# Editing a Minibinder Against a Pseudomonas Fido Domain

The target is a Fido domain-containing protein from Pseudomonas.

Target sequence: MPARCKGLLYLSCEDLILINERLIKMKTPGEICGVLSQASLETAQQSIGLHRYFAQTEDVITLASVLFESLARNHPFHNANKRTAVVATSIFMLMNGYELTAPGDDLVEIAVAVVTHVVDRETLEDFLYHWHRPIDELEALGNDSLRRLIDRTMIG

Starting binder: QEFDLEFFLDAVLEIYEVLSGDDDDDDEFFSLIFRALRIVFIAFSSTRDDEDRESSLDYLLDYVKSR

Predicted structure:
């Protein structure tokens, strides 16, 4: 079946807030948690659908790059905007059929490069294309017990 | 059934906490959180029922802690 027949799943503003809140509470609980600009958050969330409509694309990786850039640059939260951009983008891709497999140091580098405008959205999109993997490959691992799947994932 | 982000994310962070050290820097954080994302996503993809997902999470936590 062509991928174009599937509906796309989006993260709502409430979903983005939840991700930001959990990341702060788990990793950096001393940082101020919460939305700095509701308008910036709404703009970032809406940017995905606007790009899909005006560019006439349903390419998940293209839309993931829009989300990443918007969260990283619009600064909608008091803290953890880069961490939220990275994790939210990964979850958006997973929901829509792709795993982001980039190493941690590459993720730090690309997030900083996006925020500081060293990298444009098209270069970010190329980064995401380089590091994406279709979920079907994970499911094709198939009949392994949950234990064996965990062991393979922890090794790999 | 609709994707329950809150349950998924809380499961990911519980697994992350078991995998993590005391003082992870940003590159270790992303590497470990992505590993946790993969583990929980694989486990939840093999189950479509919320009750089965809770059982899968309990099994995951016990197994990861034993390693």
């Amino acid at each position: 079946m062509p991928a174009r027949c599937k509906g796309l799943l989006y993260l709502s503003c409430e979903d983005l807030i939840l991700i930001n809140e959990r990341l702060i509470k788990m990793k950096t609980p001393g940082e101020i948690c919460g939305v700095l600009s509701q308008a910036s958050l709404e703009t970032a969330q809406q940017s995905i659908g606007l790009h899909r409509y005006f560019a006439q694309t349903e390419d998940v990786i293209t839309l993931a790059s829009v989300l990443f850039e918007s969260l990283a640059r619009n600064h909608p939260f008091h803290n953890a905007n880069k961490r939220t951009a990275v994790v939210a983008t990964s979850i958006f891709m997973l929901m829509n059929g792709y795993e982001l497999t980039a190493p941690g140091d590459d993720l730090v580098e690309i997030a900083v490069a996006v925020v500081t405008h060293v990298v444009d959205r098209e270069t970010l999109e190329d980064f995401l294309y380089h590091w994406h993997r279709p979920i079907d490959e994970l499911e094709a691992l198939g009949n392994d017990s949950l234990r064996r799947l965990i062991d393979r994932t922890m090794i790999g | 059934q609709e994707f329950d982000l809150e349950f998924f994310l809380d499961a990911v962070l519980e697994i992350y906490e078991v995998l993590s050290g005391d003082d992870d820097d940003d590159d270790e954080f992303f590497s470990l959180i992505f590993r946790a994302l993969r583990i929980v996503f694989i486990a939840f993809s093999s189950t479509r029922d919320d009750e089965d997902r809770e059982s899968s999470l309990d099994y995951l936590l016990d197994y990861v802690k034993s390693r």

Every structure and every outcome below is computed; the direction of each change in binding is a prediction that no measurement has confirmed.

## L19V/R38E

In the starting design, L19 on the binder's first helix only grazes the target's M154. R38, on the second helix, rests against E99 and L138 and sits near R133, a like charge. What happens when L19 becomes valine and R38 becomes glutamate?

Result: The variant is predicted to bind about as tightly as the starting design, which remains the current lead. V19 still grazes M154. E38 stays beside E99, now as a like charge. Leaving R133 may offset meeting E99, since each residue has one unfavorable neighbor.

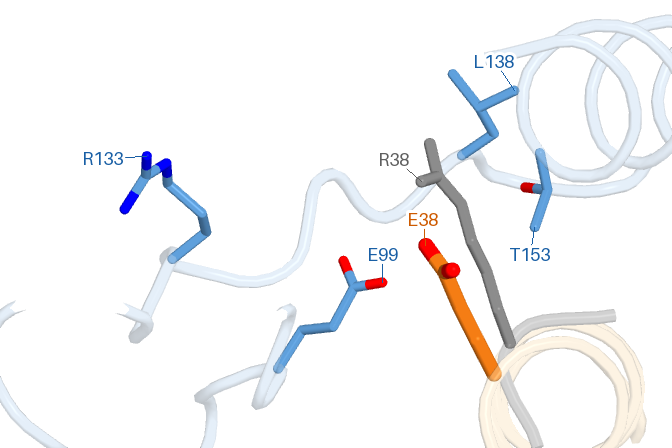
Close-up of R38E, with the old side chain in gray, the new one in orange and the target's E99, R133, L138 and T153 in blue. Throughout, dashed lines are the polar contacts of just the one model drawn; the text goes by what most predictions agree on, which may be fewer bonds.

## R38N/Y63M

Here R38 becomes asparagine, which is polar but uncharged. Y63, on the third helix, becomes methionine; the tyrosine touches R147 and I150 and hydrogen-bonds to D151. Can the binder spare both the charge and the hydroxyl?

Result: No clear change in binding is predicted, and the current lead stays. N38 keeps only E99, while M63 keeps I150 but loses R147 and the bond to D151. Methionine is nonpolar, which probably explains why the greasy contact survives and the polar one does not.

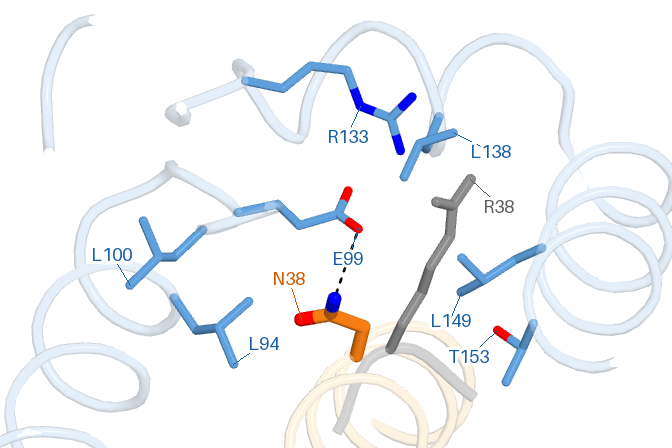
Close-up of R38N near the target's E99, R133 and L138.

## D24S/S31T

D24 lies in the loop before the second helix, where its backbone hydrogen-bonds to the target's K27. S31, on that helix, uses its side chain to hydrogen-bond to the backbone of G104. Does it matter if they become serine and threonine?

Result: The variant is predicted to bind about equally well, so the lead is unchanged. S24 keeps the bond to K27, as might be expected of a bond made by the backbone. T31 only brushes G104, and its hydrogen bond is gone.

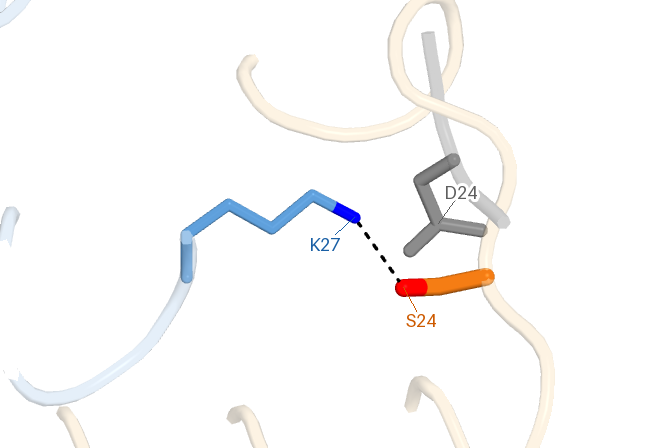
Close-up of D24S beside the target's K27.

## L5M/R38E

L5, on the first helix, nestles against the target's D15, L18, I19 and I91. It becomes methionine, while R38 again becomes glutamate. Will a longer, more flexible nonpolar side chain serve as well at position 5?

Result: Predicted binding is essentially level with the current lead, which is kept. M5 holds D15 and L18 but loses I19 and I91. E38 gains salt bridges with R133 and R152 while still facing E99. That mixture of attraction and repulsion may leave little net effect.

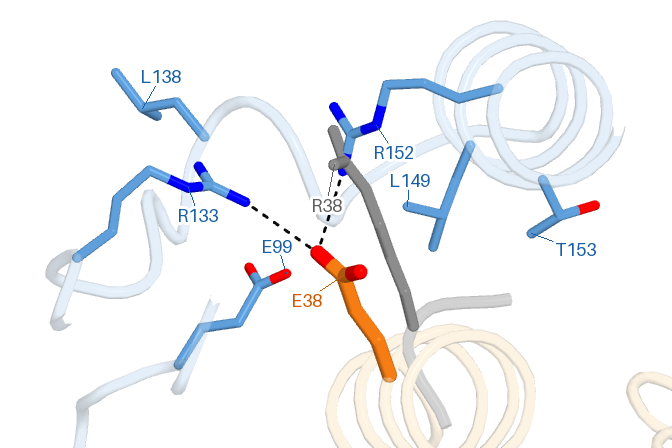
Close-up of R38E among the target's E99, R133, L149 and R152.

## R38E/S56I

R38E returns, this time with S56I. S56 is on the third helix and has no steady contact with the target. Does a large greasy side chain there alter anything?

Result: The variant is predicted to bind no better and no worse, and the current lead stands. I56 also finds no steady contact. E38 forms a salt bridge with R133 but remains close to E99, so its gain is probably offset again.

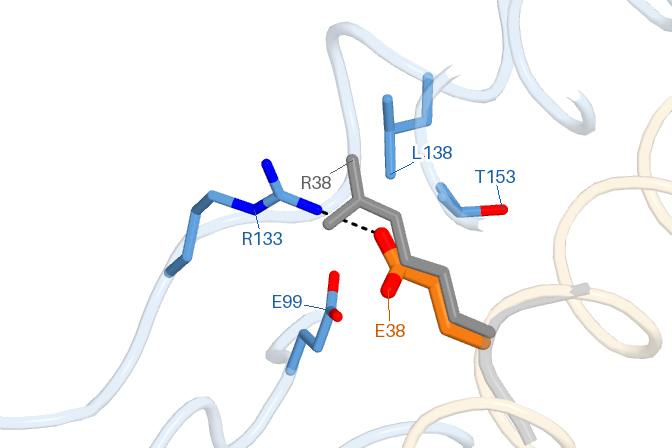
Close-up of R38E near the target's E99, R133 and T153.

## L19F/F30L

L19, which grazes M154, becomes the larger phenylalanine. F30, on the second helix, touches R83, V86, L107 and V108, and becomes the smaller leucine. Can size be added at one position and removed at the other?

Result: Binding is predicted to be about the same, so the current lead remains. F19 now presses firmly on M154, and L30 keeps V86 and L107 but loses R83 and V108. Leucine is still hydrophobic, which may be why position 30 tolerates it in this pair.

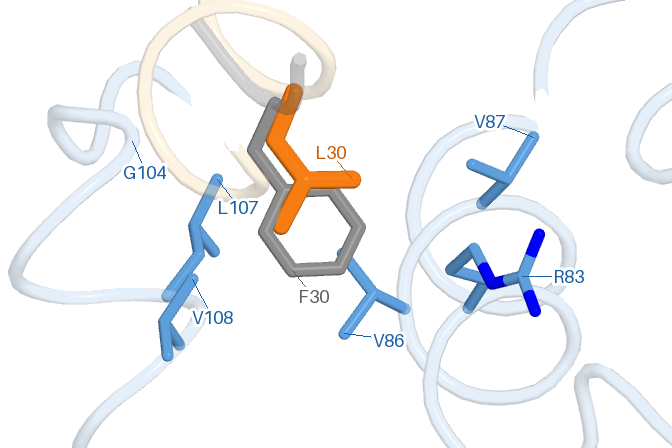
Close-up of F30L near the target's R83, V86, L107 and V108.

## F30D/I39V

Now F30 becomes aspartate, and I39, which touches the target's I150 from the same helix, becomes valine. Is a negative charge acceptable where a phenyl ring sat?

Result: The variant is predicted to bind more weakly, and the current lead is kept. D30 forms a salt bridge with K27 but gives up all four of the phenylalanine's contacts, while V39 moves to T153 and M154. A charged group is a poor substitute among V86, L107 and V108, a likely reason for the loss, though the pair does not isolate it.

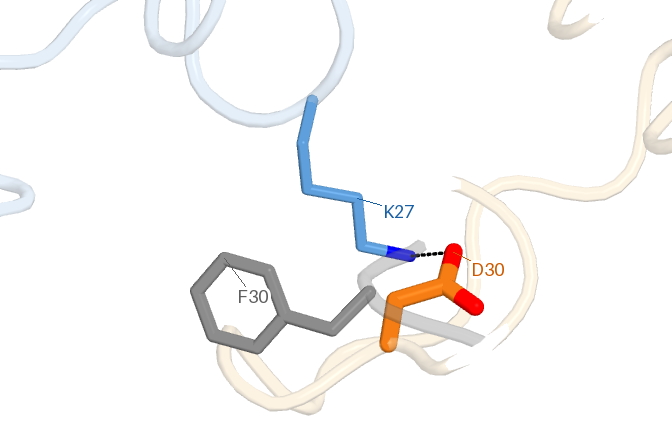
Close-up of F30D and the target's K27, with the old binder laid onto the new pose.

## L5E/F29D

L5 has its nonpolar neighbors L18, I19 and I91, along with D15. F29, on the second helix, touches L23, K27 and R83. What if both become acidic?

Result: The variant is predicted to bind far worse, so the current lead stays. Neither new residue makes a steady contact, the binder shifts on the target, and nearby E6 loses its salt bridge with R22. Putting charge in place of two greasy side chains probably costs the interface its footing, but the two effects cannot be separated.

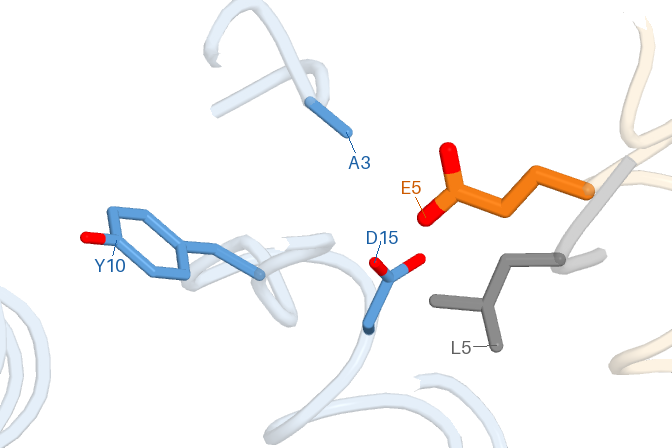
Close-up of L5E near the target's D15, Y10 and A3, with the old binder laid onto the new pose.

## F34Y/L37E

F34 touches the target's V86, S90, L100 and L107, and L37 touches L94; both are on the second helix. Can they take on polarity as tyrosine and glutamate?

Result: Predicted binding barely differs from that of the current lead, which holds. Y34 loses only V86, and E37 trades L94 for a hydrogen bond to S90. Tyrosine's ring still offers a nonpolar surface, and the new bond may offset what L37 gave up.

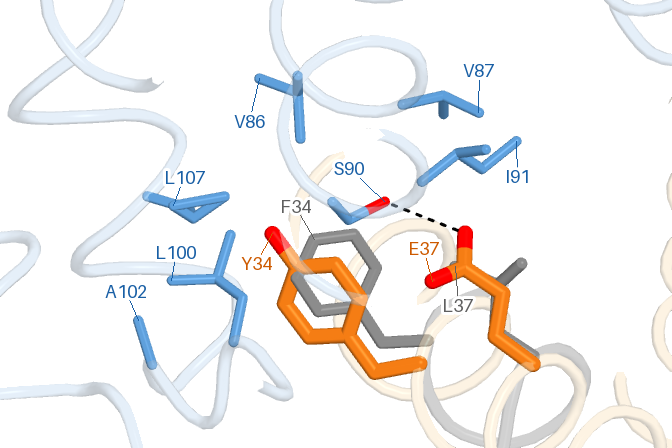
Close-up of F34Y and L37E near the target's V86, S90, L100 and L107.

## I39V/F41N

I39V comes back, joined by F41N. F41, further along the second helix, touches the target's L94 and I135. Does the binder need that aromatic ring?

Result: The variant is predicted to bind about as well, leaving the current lead in place. V39 reaches T153 instead of I150, and N41 keeps L94 but loses I135. The contacts shrink without a clear penalty, and they do not show why.

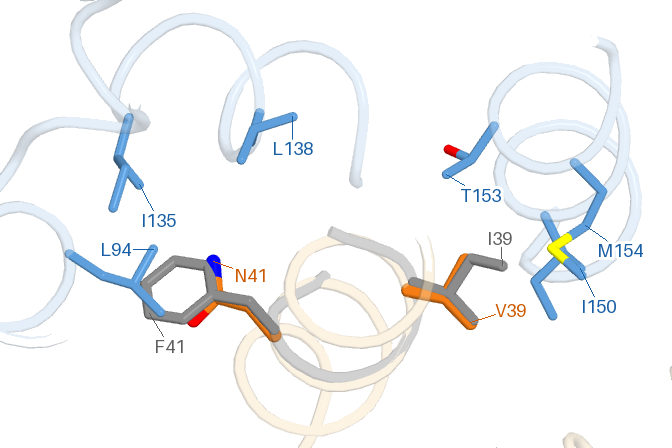
Close-up of I39V and F41N near the target's L94, I135, I150 and T153.

## L13W/L37Q

L13, on the first helix, touches the target's R22 and M26 and becomes tryptophan. L37, against L94, becomes glutamine. Do a bulkier ring and a neutral polar group fit here?

Result: No clear difference in binding is predicted, and the lead does not change. W13 touches K25 and M26, and Q37 hydrogen-bonds to S90, as E37 did. That bond may again compensate for the lost greasy contact.

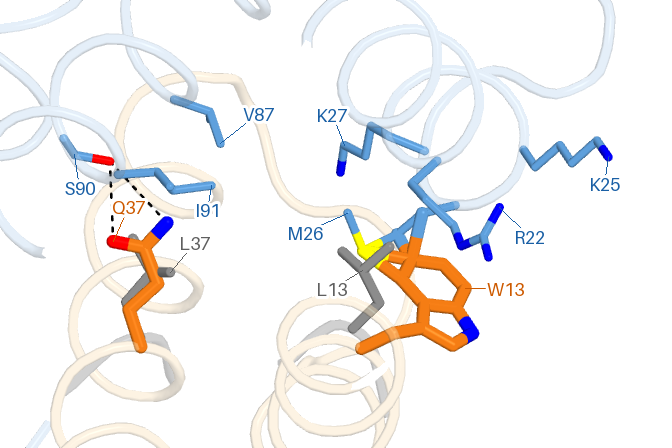
Close-up of L13W and L37Q near the target's K25, M26 and S90.

## F34L/R38A

F34, with its contacts to V86, S90, L100 and L107, becomes leucine. R38, which touches E99 and L138 near R133, becomes alanine. Is there any advantage in trimming both?

Result: The variant is predicted to bind more tightly, and it becomes the current lead, carrying both substitutions forward. L34 keeps S90, L100 and L107, and A38 still touches E99. The direct contacts do not explain the gain. Simply removing the arginine's charge is not a sufficient account either, since the R38N and R38E variants showed no clear change.

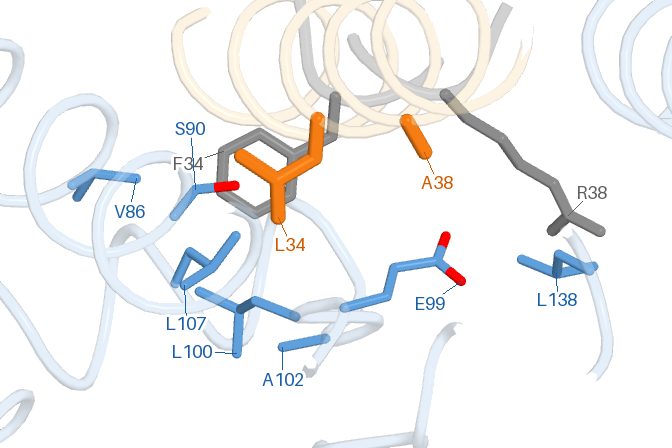
Close-up of F34L and R38A near the target's S90, E99, L100 and L107.

## F30S/L34F

Starting from the new lead, L34 returns to phenylalanine and F30 becomes serine. F30 still covers R83, V86, L107 and V108; L34 touches S90, L100 and L107. Can the ring at 34 make up for the one removed at 30?

Result: The variant is predicted to bind far worse, and the current lead is kept. F34 reaches V86, V87 and L107, but S30 only skims G104, and D27 loses its contacts with G104 and D105. Serine is too small and polar to replace the phenylalanine's greasy contacts, a plausible cause, although L34F may contribute.

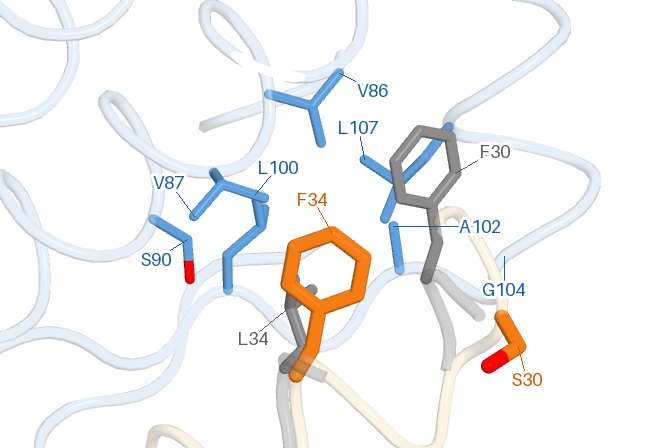
Close-up of F30S and L34F near the target's V86, V87, G104 and L107.

## L13E/R35K

L13 rests on R22 and M26. R35, on the second helix, has a salt bridge with the target's E99, contacts with L149 and T153, and like charges nearby in R133 and R152. What follows when these become glutamate and lysine?

Result: Binding is predicted to be about level, so the current lead stays. E13 gains a salt bridge with R22, as opposite charges allow. K35 loses E99 but hydrogen-bonds to the backbone of M154. These gains and losses may roughly cancel.

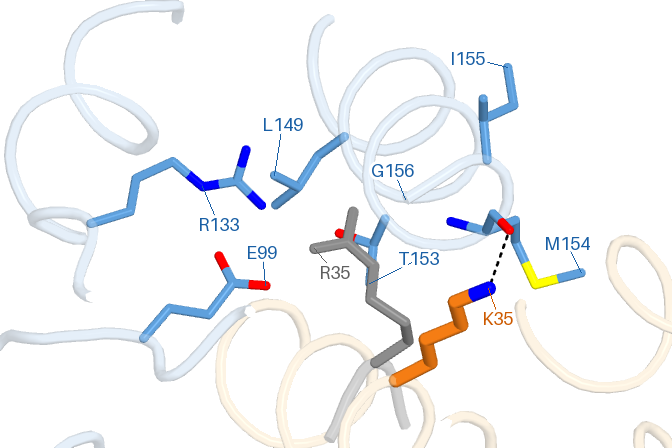
Close-up of R35K near the target's E99, L149, T153 and M154.

## L13M/S31L

L13 becomes methionine, and S31, whose side chain hydrogen-bonds to the backbone of G104, becomes leucine. Is that hydrogen bond worth keeping?

Result: The variant is predicted to bind about as tightly, and the current lead is retained. M13 touches R22, K25 and M26, while L31 merely grazes G104. Leucine cannot make the serine's side-chain bond, yet no clear cost appears in this pair.

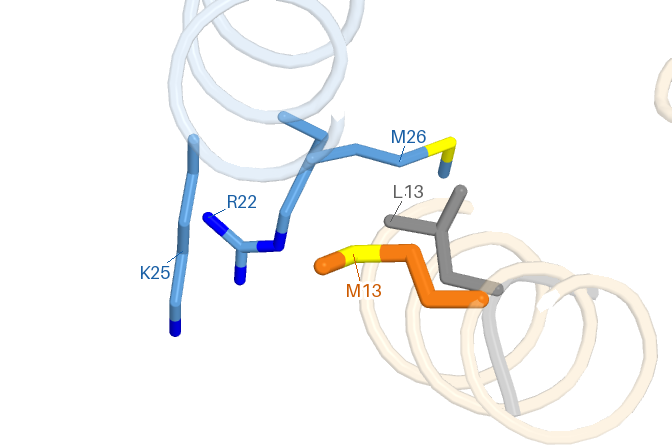
Close-up of L13M near the target's R22, K25 and M26.

## D24V/S56A

In the current lead, D24 forms a salt bridge with K27, and S56 touches nothing steadily. They become valine and alanine. Can the loop do without its charge?

Result: The variant is predicted to bind better and becomes the current lead, with both substitutions carried forward. V24 hydrogen-bonds to K27 through its backbone, and A56 still has no steady contact. The contacts do not account for the improvement, and the pair leaves open which change matters.

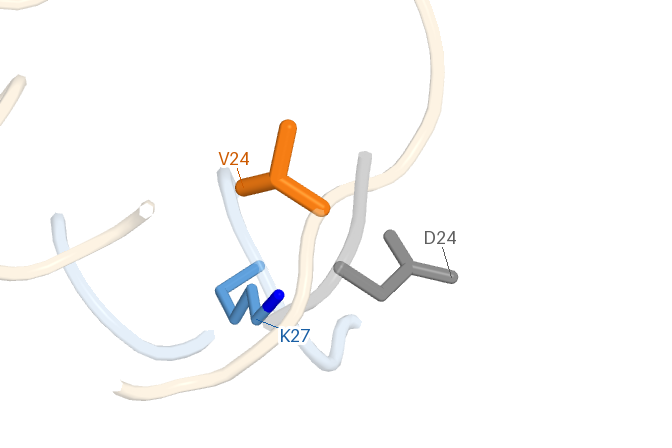
Close-up of D24V beside the target's K27.

## S55K/Y59K

Both positions are on the third helix. S55 has no steady contact, while Y59 touches R147 and hydrogen-bonds to it. What if both become lysine?

Result: Predicted binding is about the same, and the current lead stays. Neither lysine makes a steady contact. At position 59, lysine shares R147's positive charge, which probably discourages a close approach.

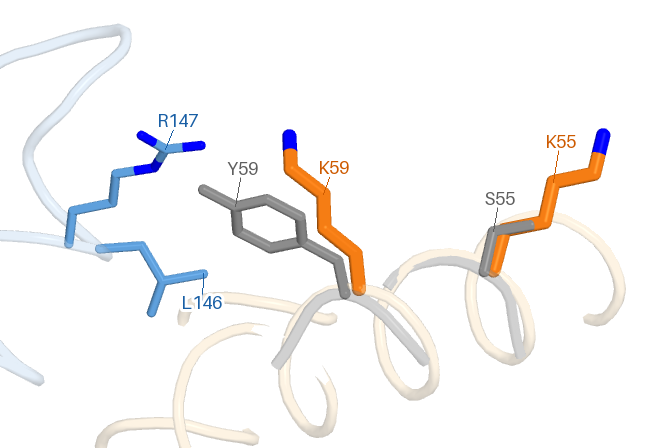
Close-up of S55K and Y59K near the target's L146 and R147.

## The overall best design

The best design carries F34L, R38A, D24V and S56A, and is predicted to bind far better than the starting design.

Final binder: QEFDLEFFLDAVLEIYEVLSGDDVDDDEFFSLILRALAIVFIAFSSTRDDEDRESALDYLLDYVKSR

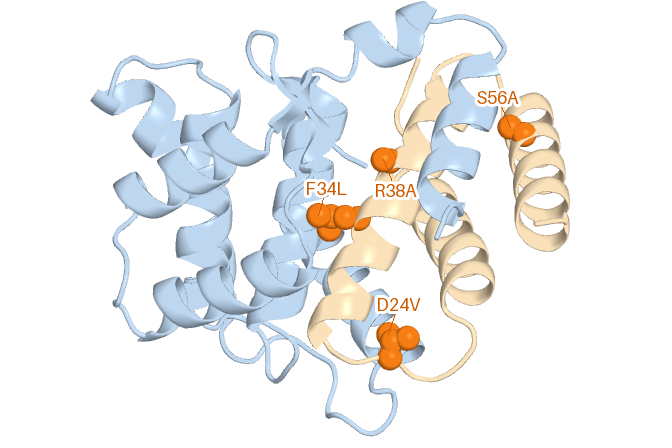
The whole final complex, with the target in pale blue, the binder in pale orange and the side chains that differ from the start as orange spheres.

## What this target wants from a binder

The predictions favor a greasy core on the binder's first two helices. At position 30, facing V86, L107 and V108, leucine is tolerated, while the pairs containing aspartate or serine are predicted to bind worse. Position 5, against L18, I19 and I91, accepts methionine. Acid there, paired with acid at 29, is the change to avoid, though the blame cannot be divided.

Position 34 suits a nonpolar or aromatic side chain, and leucine appears in the best design alongside alanine at 38. Position 24 holds valine, whose backbone still bonds to K27. Both improvements came from pairs, so no single substitution can claim them.

Other positions look forgiving in the pairs tried: 13 takes tryptophan, glutamate or methionine, 37 takes glutamate or glutamine, and 59 takes lysine. In the final model, E6 and D10 form salt bridges with R22, and R67 forms one with D151. Those three were never varied, so keeping them is sensible but untested.